# Side-chain changes in a minibinder against Negative elongation factor A

The target is Negative elongation factor A from *Geodia barretti*.

Target sequence: MRTEGNKRQQLLIAQEMFKESQNLTREHKALILGFMAGARENPYPNREVVTIKLNDRVQEESEGKKVLIETVFEMNYKTGMWRKLQYKRPHQ

Starting minibinder sequence: SDENFTPEEKKIIKKAIRMAKKMVKKVKKGPASKKLEDQGMDILILIIGILNVAPGNKKLQKLLKELIKALKKKMPGFDFDFDFSQLQ

Modelled complex:
């Protein structure tokens, strides 16, 4: 029997965020702990989603081109769910 | 690492350790079920989430390993693996 897709996706996102743990600020860590505690006390009470934006990193594409990778983790306080979003921009 | 947390944050981490210990016992003793697997995965998410901010917490590292092992033994369809090479 396969692991339920929604919870399995949440496990994988949590593991992917762990790869970025060295890049977290003290403020990011406090937000993550509050979210993990299961409290619905959003530090931004008028928002359903809080984001953690990580530092951009440079990645080489084919043909030697470089891109900037922006990684954002969204914490949805209404659903209790994470999302990982990545955006590519030209490196110049 | 753990030394930089506030008393409230330390309480969150300690509660997570207690919940993880209880879940390991529940998985080992209870009959296999979708509900048990879902509950186990919720605790895995909690442990991994806290390890993001406290990666050096040895109790949580151990409990993460124990809970994954217990879930794999109890539920043959459980296919999650954590990359422990990322831990400090």
């Amino acid at each position: 029997m396969r692991t339920e897709g929604n919870k399995r996706q949440q496990l994988l996102i949590a593991q992917e965020m762990f790869k970025e743990s060295q890049n977290l600020t003290r403020e990011h860590k406090a937000l993550i702990l509050g979210f993990m505690a299961g409290a619905r006390e959003n530090p931004y009470p008028n928002r359903e989603v809080v984001t953690i934006k990580l530092n951009d990193r440079v990645q080489e594409e084919s043909e030697g081109k470089k891109v900037l990778i922006e990684t954002v983790f969204e914490m949805n306080y209404k659903t209790g769910m994470w999302r990982k979003l990545q955006y590519k921009r030209p490196h110049q | 690492s753990d030394e930089n947390f506030t008393p409230e944050e330390k309480k969150i981490i300690k509660k997570a350790i207690r919940m993880a210990k209880k879940m390991v016992k529940k998985v080992k003793k209870g009959p296999a079920s979708k509900k048990l697997e879902d509950q186990g995965m919720d605790i895995l998410i909690l442990i991994i989430g806290i390890l993001n901010v406290a990666p050096g917490n040895k109790k949580l590292q151990k409990l993460l390993k124990e809970l994954i092992k217990a879930l794999k033994k109890k539920m043959p369809g459980f296919d999650f693996d954590f990359d422990f090479s990322q831990l400090q």

All structures and binding outcomes here are computational predictions, and none comes from an experiment.

## Asn52 to His

The first variant changes Asn52, in the binder's second helix, to His. The asparagine hydrogen-bonds to the backbone of target Ala14 and Phe18 and rests against Met17 and Phe18.

Predicted binding is about the same, so the starting design stays. His52 gives up the hydrogen bonds but keeps target Met17 and Phe18 and reaches Ser21 and Leu24. The wider contact may offset the lost polar bonds.

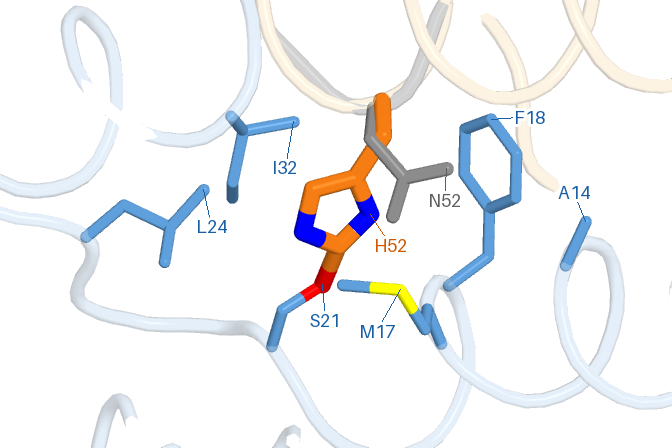
Asn52 to His, with the old side chain in gray, the new one in orange and target residues, including Ala14, Met17 and Phe18, in blue. These views use one predicted model apiece and draw its polar contacts as dashes; the text follows the consensus of the predictions, so the two can differ.

## Phe80 to His and Phe82 to Leu

Two changes come together in the binder's C-terminal loop: Phe80 to His and Phe82 to Leu. Phe80 lies against target Leu11 and Leu12, and Phe82 against target Gln15 and Phe18.

The pair leaves expected affinity essentially unchanged and is not kept. His80 has no lasting contact with the target, but Leu82 takes over Leu11 and Leu12, while the salt bridge to target Arg8 passes from binder Asp79 to Glu37. This rearrangement probably compensates for the missing phenylalanines.

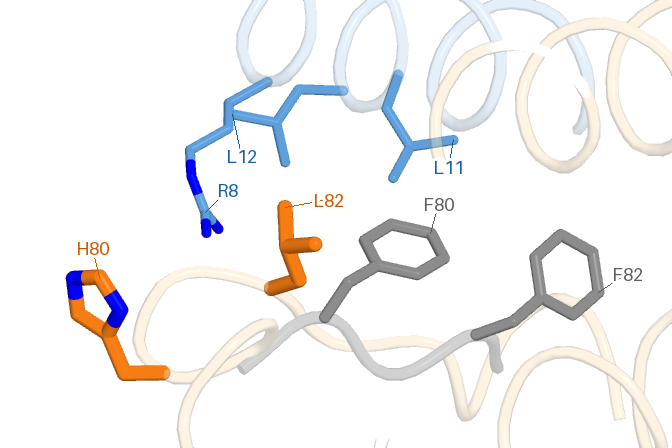
Phe80 to His and Phe82 to Leu near target Arg8, Leu11 and Leu12, with the old binder overlaid on the new pose.

## Gln86 to Trp

Binder Gln86, further along the same loop, touches target Phe18. Here it becomes Trp.

The change is predicted to weaken binding and is dropped. The variant cannot be placed reliably on the target, so there are no new contacts to explain the loss.

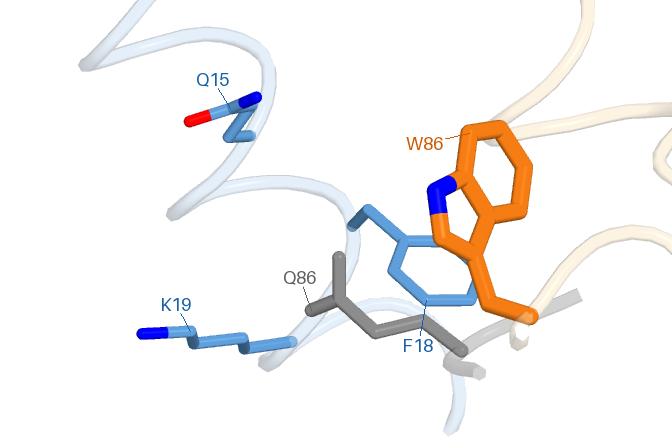
Gln86 to Trp, with target Gln15, Phe18 and Lys19.

## Leu44 to Val and Gln88 to Tyr

This variant combines Leu44 to Val, in the binder's second helix, with Gln88 to Tyr at the end of the chain. Leu44 sits against target Leu11, whereas Gln88 has no consistent partner on the target.

The result is a poorer predicted binder than the starting design, and its bound arrangement is uncertain. Valine is shorter than leucine and less suited to a helix, which could matter, but the effects of the two changes cannot be separated.

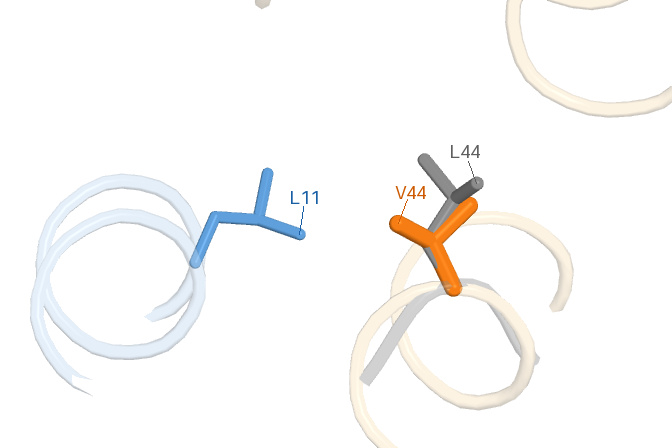
Leu44 to Val beside target Leu11.

## Asn52 to Phe and Gln86 to Leu

Asn52 to Phe and Gln86 to Leu alter two binder residues that touch target Phe18. Asn52 also meets target Met17 and hydrogen-bonds to the backbone of Ala14 and Phe18.

Together they are predicted to strengthen binding, and this variant becomes the best design so far. Phe52 trades the hydrogen bonds for contact with target Met17, Phe18, Ser21, Leu24, Ile32, Leu54 and Phe73. Leu86 keeps target Phe18 and adds Gln15 and Lys19. More nonpolar packing is a plausible reason, though either change could be responsible.

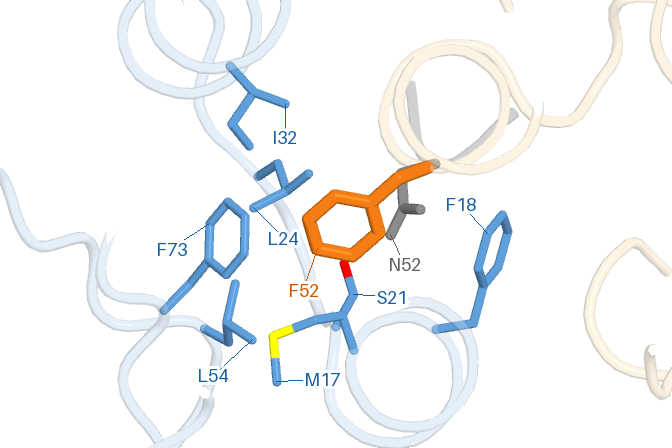
Asn52 to Phe among target Met17, Phe18, Leu24, Ile32 and Phe73.

## Phe52 to Leu

The binder's new Phe52, which spans a largely hydrophobic target patch around Met17, Phe18 and Ile32, is changed to Leu.

There is no clear predicted gain or loss, and Phe52 stays. Leucine holds target Met17, Phe18, Ser21 and Ile32 but falls short of Leu24, Leu54 and Phe73. Those outer contacts of the ring seem to add little.

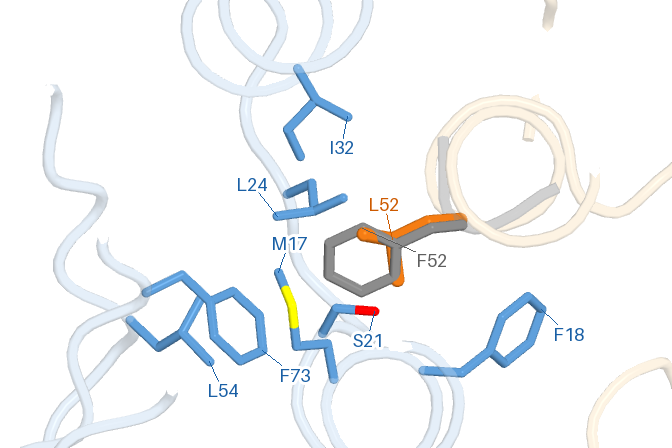
Phe52 to Leu, with target Met17, Phe18, Ser21, Ile32 and their neighbors.

## Ile48 to Trp and Phe80 to Trp

Two binder side chains grow at once, through Ile48 to Trp and Phe80 to Trp. Ile48 contacts target Ala14 and Phe18, and Phe80 covers target Leu11 and Leu12.

The combination is expected to reduce affinity, so neither change is kept. Both tryptophans retain the old partners, and Trp48 adds target Gln15. However, binder Phe82 leaves target Phe18, and the backbone of binder Asp81 loses a hydrogen bond to target Gln15. One or both large rings may be displacing their neighbors.

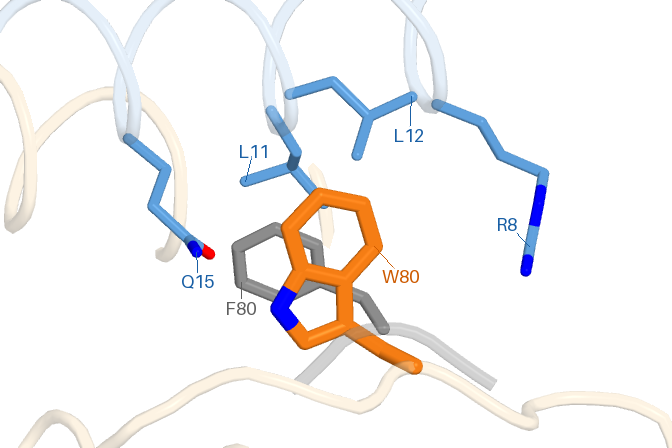
Phe80 to Trp near target Arg8, Leu11, Leu12 and Gln15.

## Gly49 to Asn

Gly49, in the binder's second helix, only grazes target Ile32, Met36 and Trp82. This variant changes it to Asn.

It is predicted to bind more weakly and is set aside. Asn49 meets target Met36, while binder Ile45 loses target Trp82 and binder Ile50 shifts from target Leu33 to Met36. A likely cost is that the polar amide sheds water in nonpolar surroundings without gaining a hydrogen bond to the target.

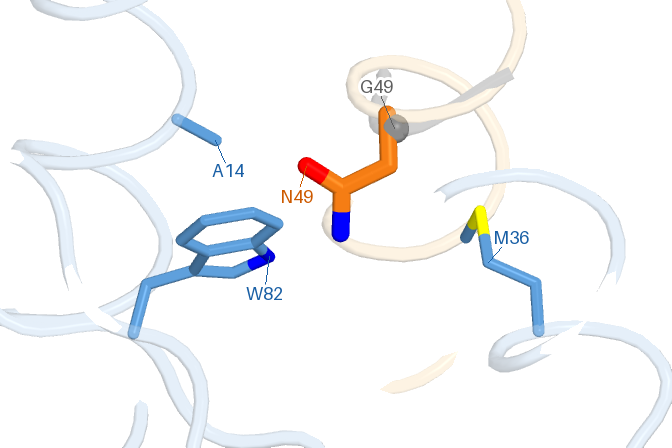
Gly49 to Asn, with target Ala14, Met36 and Trp82.

## Phe52 to Asp

Phe52 to Asp puts a small, charged side chain where the binder's ring lies among target Met17, Phe18, Leu24 and their neighbors.

Expected affinity hardly moves, and the best design so far keeps Phe52. Asp52 touches just Met17 and Phe18 on the target and hydrogen-bonds to the Phe18 backbone. At this position, a polar bond can apparently stand in for broad nonpolar contact.

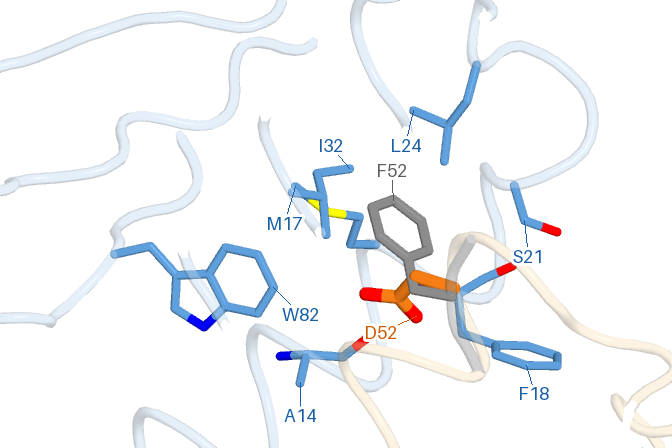
Phe52 to Asp, with target residues including Ala14, Met17 and Phe18.

## Phe52 to Tyr

Changing Phe52 to Tyr adds a hydroxyl to the same binder ring, whose contacts extend from target Met17 and Phe18 to Leu54 and Phe73.

This variant is predicted to bind about as well and is not carried forward. Tyr52 retains target Met17, Phe18, Leu24 and Ile32. Every residue tried here touches Met17 and Phe18, which may explain why such different side chains are tolerated in this design.

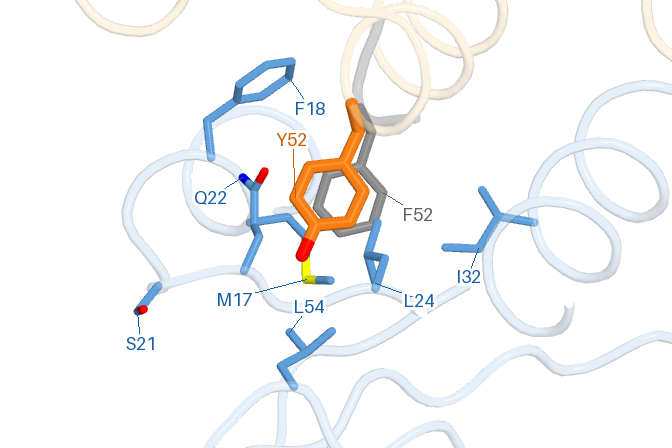
Phe52 to Tyr beside target Met17, Phe18, Leu24 and Ile32.

## Asp38 to Glu

Binder Asp38, earlier in the second helix, lies against target Lys7. The change to Glu lengthens it by one carbon.

Predicted binding stays level, so Asp38 remains. Glu38 meets the same lysine with the same negative charge, and the extra reach appears to offer nothing new.

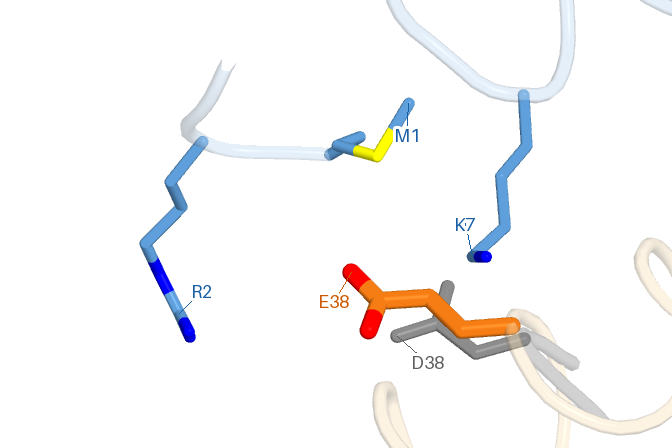
Asp38 to Glu near target Met1, Arg2 and Lys7.

## Phe82 to Thr

In the binder's C-terminal loop, Phe82 rests on target Gln15 and Phe18. This variant changes Phe82 to Thr.

The predicted loss is large, and Phe82 is retained. Thr82 only brushes target Gln15, and the binder shifts on the target. Gln15 also loses its contact with binder Leu86 and its hydrogen bond to the backbone of binder Asp83. A sizable hydrophobic residue probably anchors this loop, which would fit the earlier tolerance of Leu82 alongside His80.

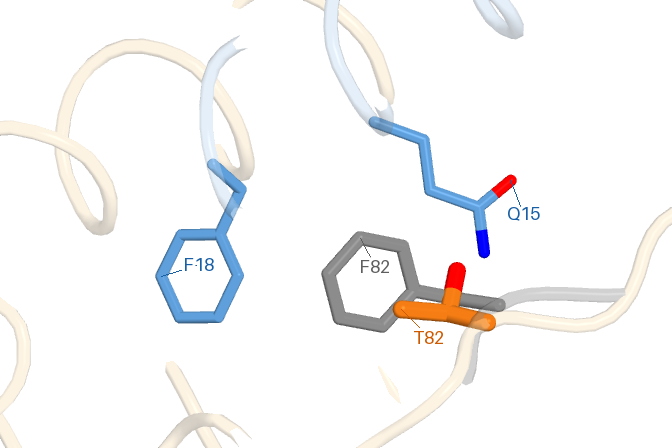
Phe82 to Thr, with target Gln15 and Phe18.

## Gly49 to Trp

Gly49 to Trp places the largest side chain at a binder position that makes only glancing contact with target Ile32, Met36 and Trp82.

This change is expected to enhance affinity, and it joins Phe52 and Leu86 in the best design so far. Trp49 nestles among target Ile13, Ala14, Met17, Ile32, Met36, Phe73 and Trp82. The indole seems to fill a hydrophobic pocket that glycine leaves empty and that asparagine is too small and polar to satisfy.

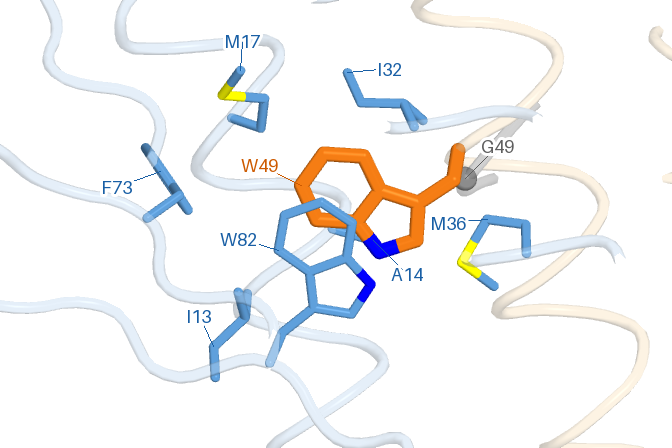
Gly49 to Trp among target Ile13, Ala14, Met17, Ile32, Met36, Phe73 and Trp82.

## Val53 to Ile

One helical turn from Trp49, binder Val53 contacts target Lys29, Ile32 and Leu33. Here it becomes Ile.

The variant is a much poorer predicted binder and is discarded. Ile53 has the same partners. Elsewhere, binder Phe5 loses target Leu33, and the backbone of binder Asn4 gains a hydrogen bond to target Arg26. The added carbon may crowd a snug site, but the contacts do not explain so large a loss.

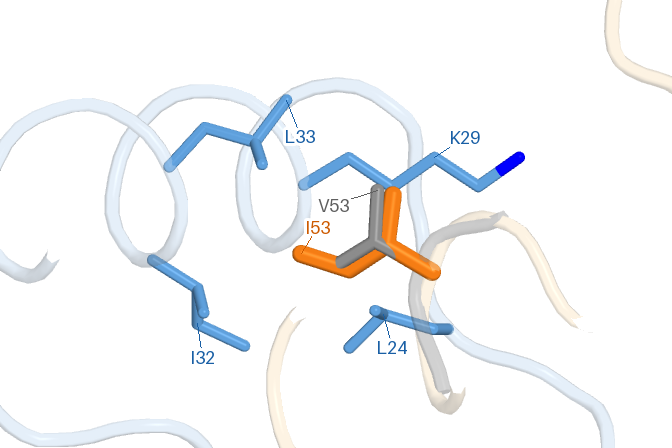
Val53 to Ile beside target Leu24, Lys29, Ile32 and Leu33.

## Val53 to Ala

Val53 to Ala shortens the same binder side chain where it meets target Lys29, Ile32 and Leu33.

The change is predicted to weaken binding, though less severely than isoleucine, and valine stays. Ala53 still touches target Lys29 and Leu33 but no longer reaches Ile32. Taken together, the two variants suggest a site closely matched to the size of valine.

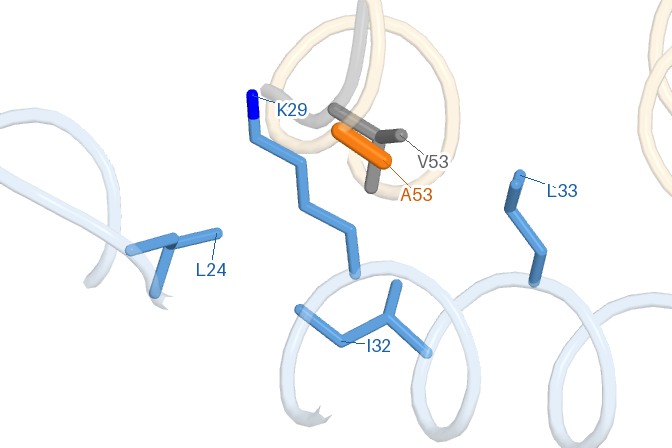
Val53 to Ala, with target Leu24, Lys29, Ile32 and Leu33.

## Trp49 to Gln

Binder Trp49 occupies the target pocket lined by Ile13, Ala14, Met17, Ile32, Met36, Phe73 and Trp82. This variant changes it to Gln.

A large predicted loss follows, so Trp49 remains. Of the pocket residues, Gln49 reaches only Met36 and Trp82. As with asparagine, the likely problem is a polar amide in a nonpolar space that it cannot fill.

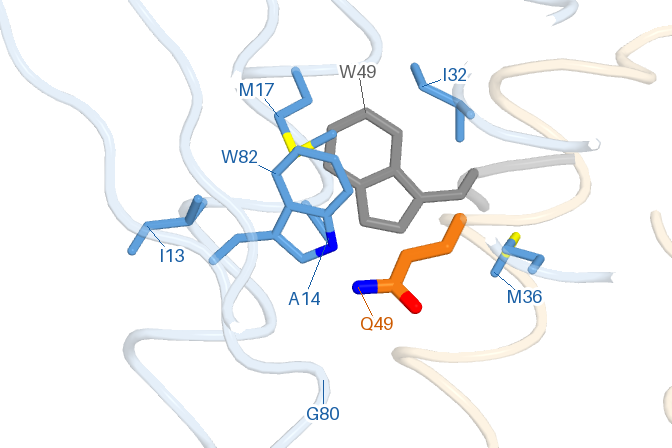
Trp49 to Gln, with target residues including Met17, Ile32, Met36 and Trp82.

## Phe52 to Met

With Trp49 present, binder Phe52 touches target Met17, Phe18, Gln22, Leu24 and Ile32. It is now changed to Met.

This variant is predicted to bind more weakly and is not kept. Met52 gains target Ala14 and Ser21 but loses Gln22 and Ile32, and binder Ile50 parts from target Leu33. Fixing a flexible side chain in place without a hydrogen bond in return may be costly, although the contacts give no clear answer.

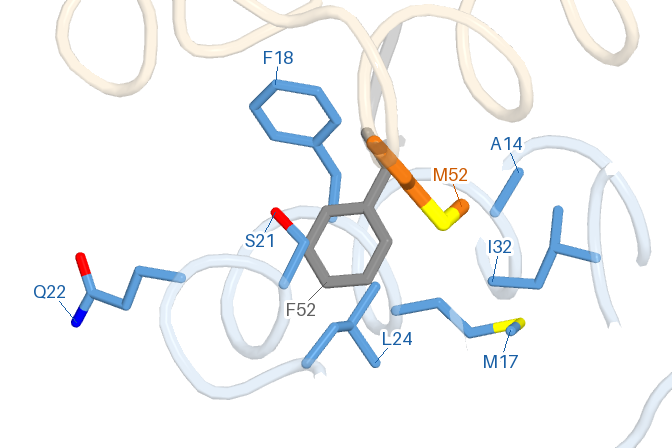
Phe52 to Met near target Ala14, Met17, Phe18, Leu24 and Ile32.

## Glu9 to Ser and Ile45 to Ser

This variant pairs Glu9 to Ser in the binder's first helix with Ile45 to Ser in the second. Glu9 forms a salt bridge with target Arg26 and touches Leu33, while Ile45 lies against target Gln10 and Leu11.

The pair is expected to reduce affinity sharply, and both changes are dropped. The salt bridge is gone, Ser9 scarcely reaches target Leu33, and Ser45 only skims target Gln10, Leu11 and Met36. The cause could be the lost charge pair, the lost hydrophobic packing or both.

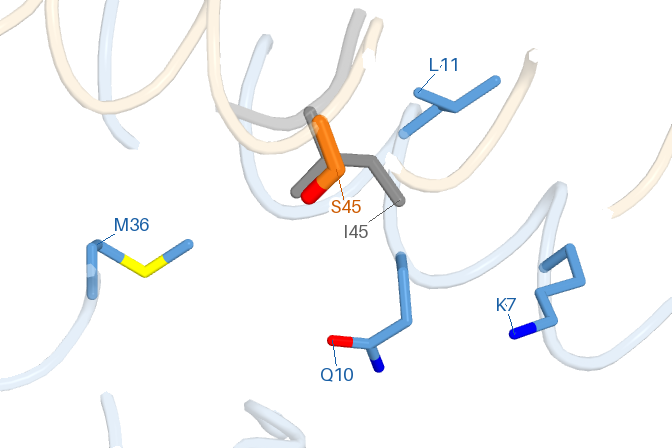
Ile45 to Ser, with target Lys7, Gln10, Leu11 and Met36.

## Phe52 to Asn

Phe52 to Asn returns this binder position to its starting residue, now alongside Trp49 and Leu86. The outgoing ring contacts target Met17, Phe18, Gln22, Leu24 and Ile32.

The variant is predicted to bind more tightly and becomes the best design so far. Asn52 again hydrogen-bonds to the backbone of target Ala14 and Phe18 while touching Met17 and Phe18, and binder Leu51 regains target Phe18. With Trp49 covering target Met17 and Ile32, a second ring nearby may be worth less than a compact hydrogen-bonding group. The preferred residue at one position can thus depend on its neighbors.

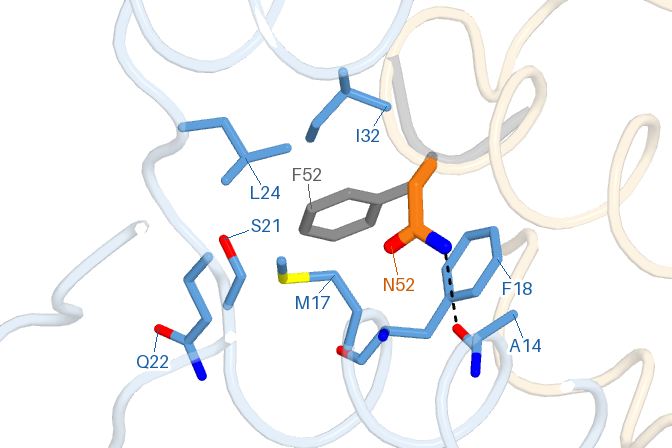
Phe52 to Asn, with target Ala14, Met17, Phe18 and nearby residues.

## The final design: Gly49 to Trp and Gln86 to Leu

The best design overall has this sequence: SDENFTPEEKKIIKKAIRMAKKMVKKVKKGPASKKLEDQGMDILILIIWILNVAPGNKKLQKLLKELIKALKKKMPGFDFDFDFSLLQ

It is a far better predicted binder than the starting design, and its interface is modelled with confidence. Because position 52 is Asn again, only Gly49 to Trp and Gln86 to Leu remain. Single changes support the value of Trp49, whereas Leu86 is never tested alone, so its share is less certain.

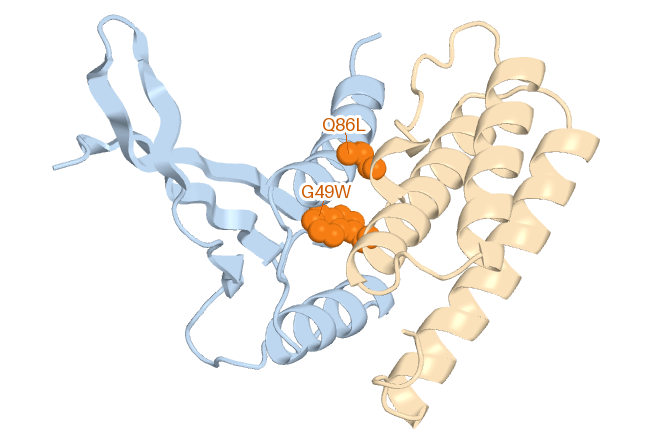
The whole final complex, with the target in pale blue, the binder in pale orange and the side chains that differ from the start as orange spheres.

## What this target wants from a binder

The predictions favor a binder helix that sets a large hydrophobic side chain, Trp49, into the target pocket around Met17, Ile32, Met36 and Trp82. Beside it they prefer Asn52, which bonds to the target backbone, and Val53, which fits against target Lys29, Ile32 and Leu33. Position 52 accepts varied chemistry while the pocket is empty, but is more selective with Trp49 present.

In the binder's C-terminal loop, the favored arrangement is hydrophobic, with Phe82 and Leu86 against target Gln15 and Phe18. The predictions also support keeping nonpolar Leu44 and Ile45 on target Leu11, and acidic Glu9 opposite target Arg26, though this evidence comes from paired changes.

They disfavor polar amides at binder position 49, a larger or smaller replacement for Val53, Met52 next to Trp49, and a small polar residue at 82. Tryptophan also brings a predicted loss at 86, and at 48 and 80 together, so added bulk appears useful mainly where the target offers an unfilled hydrophobic space.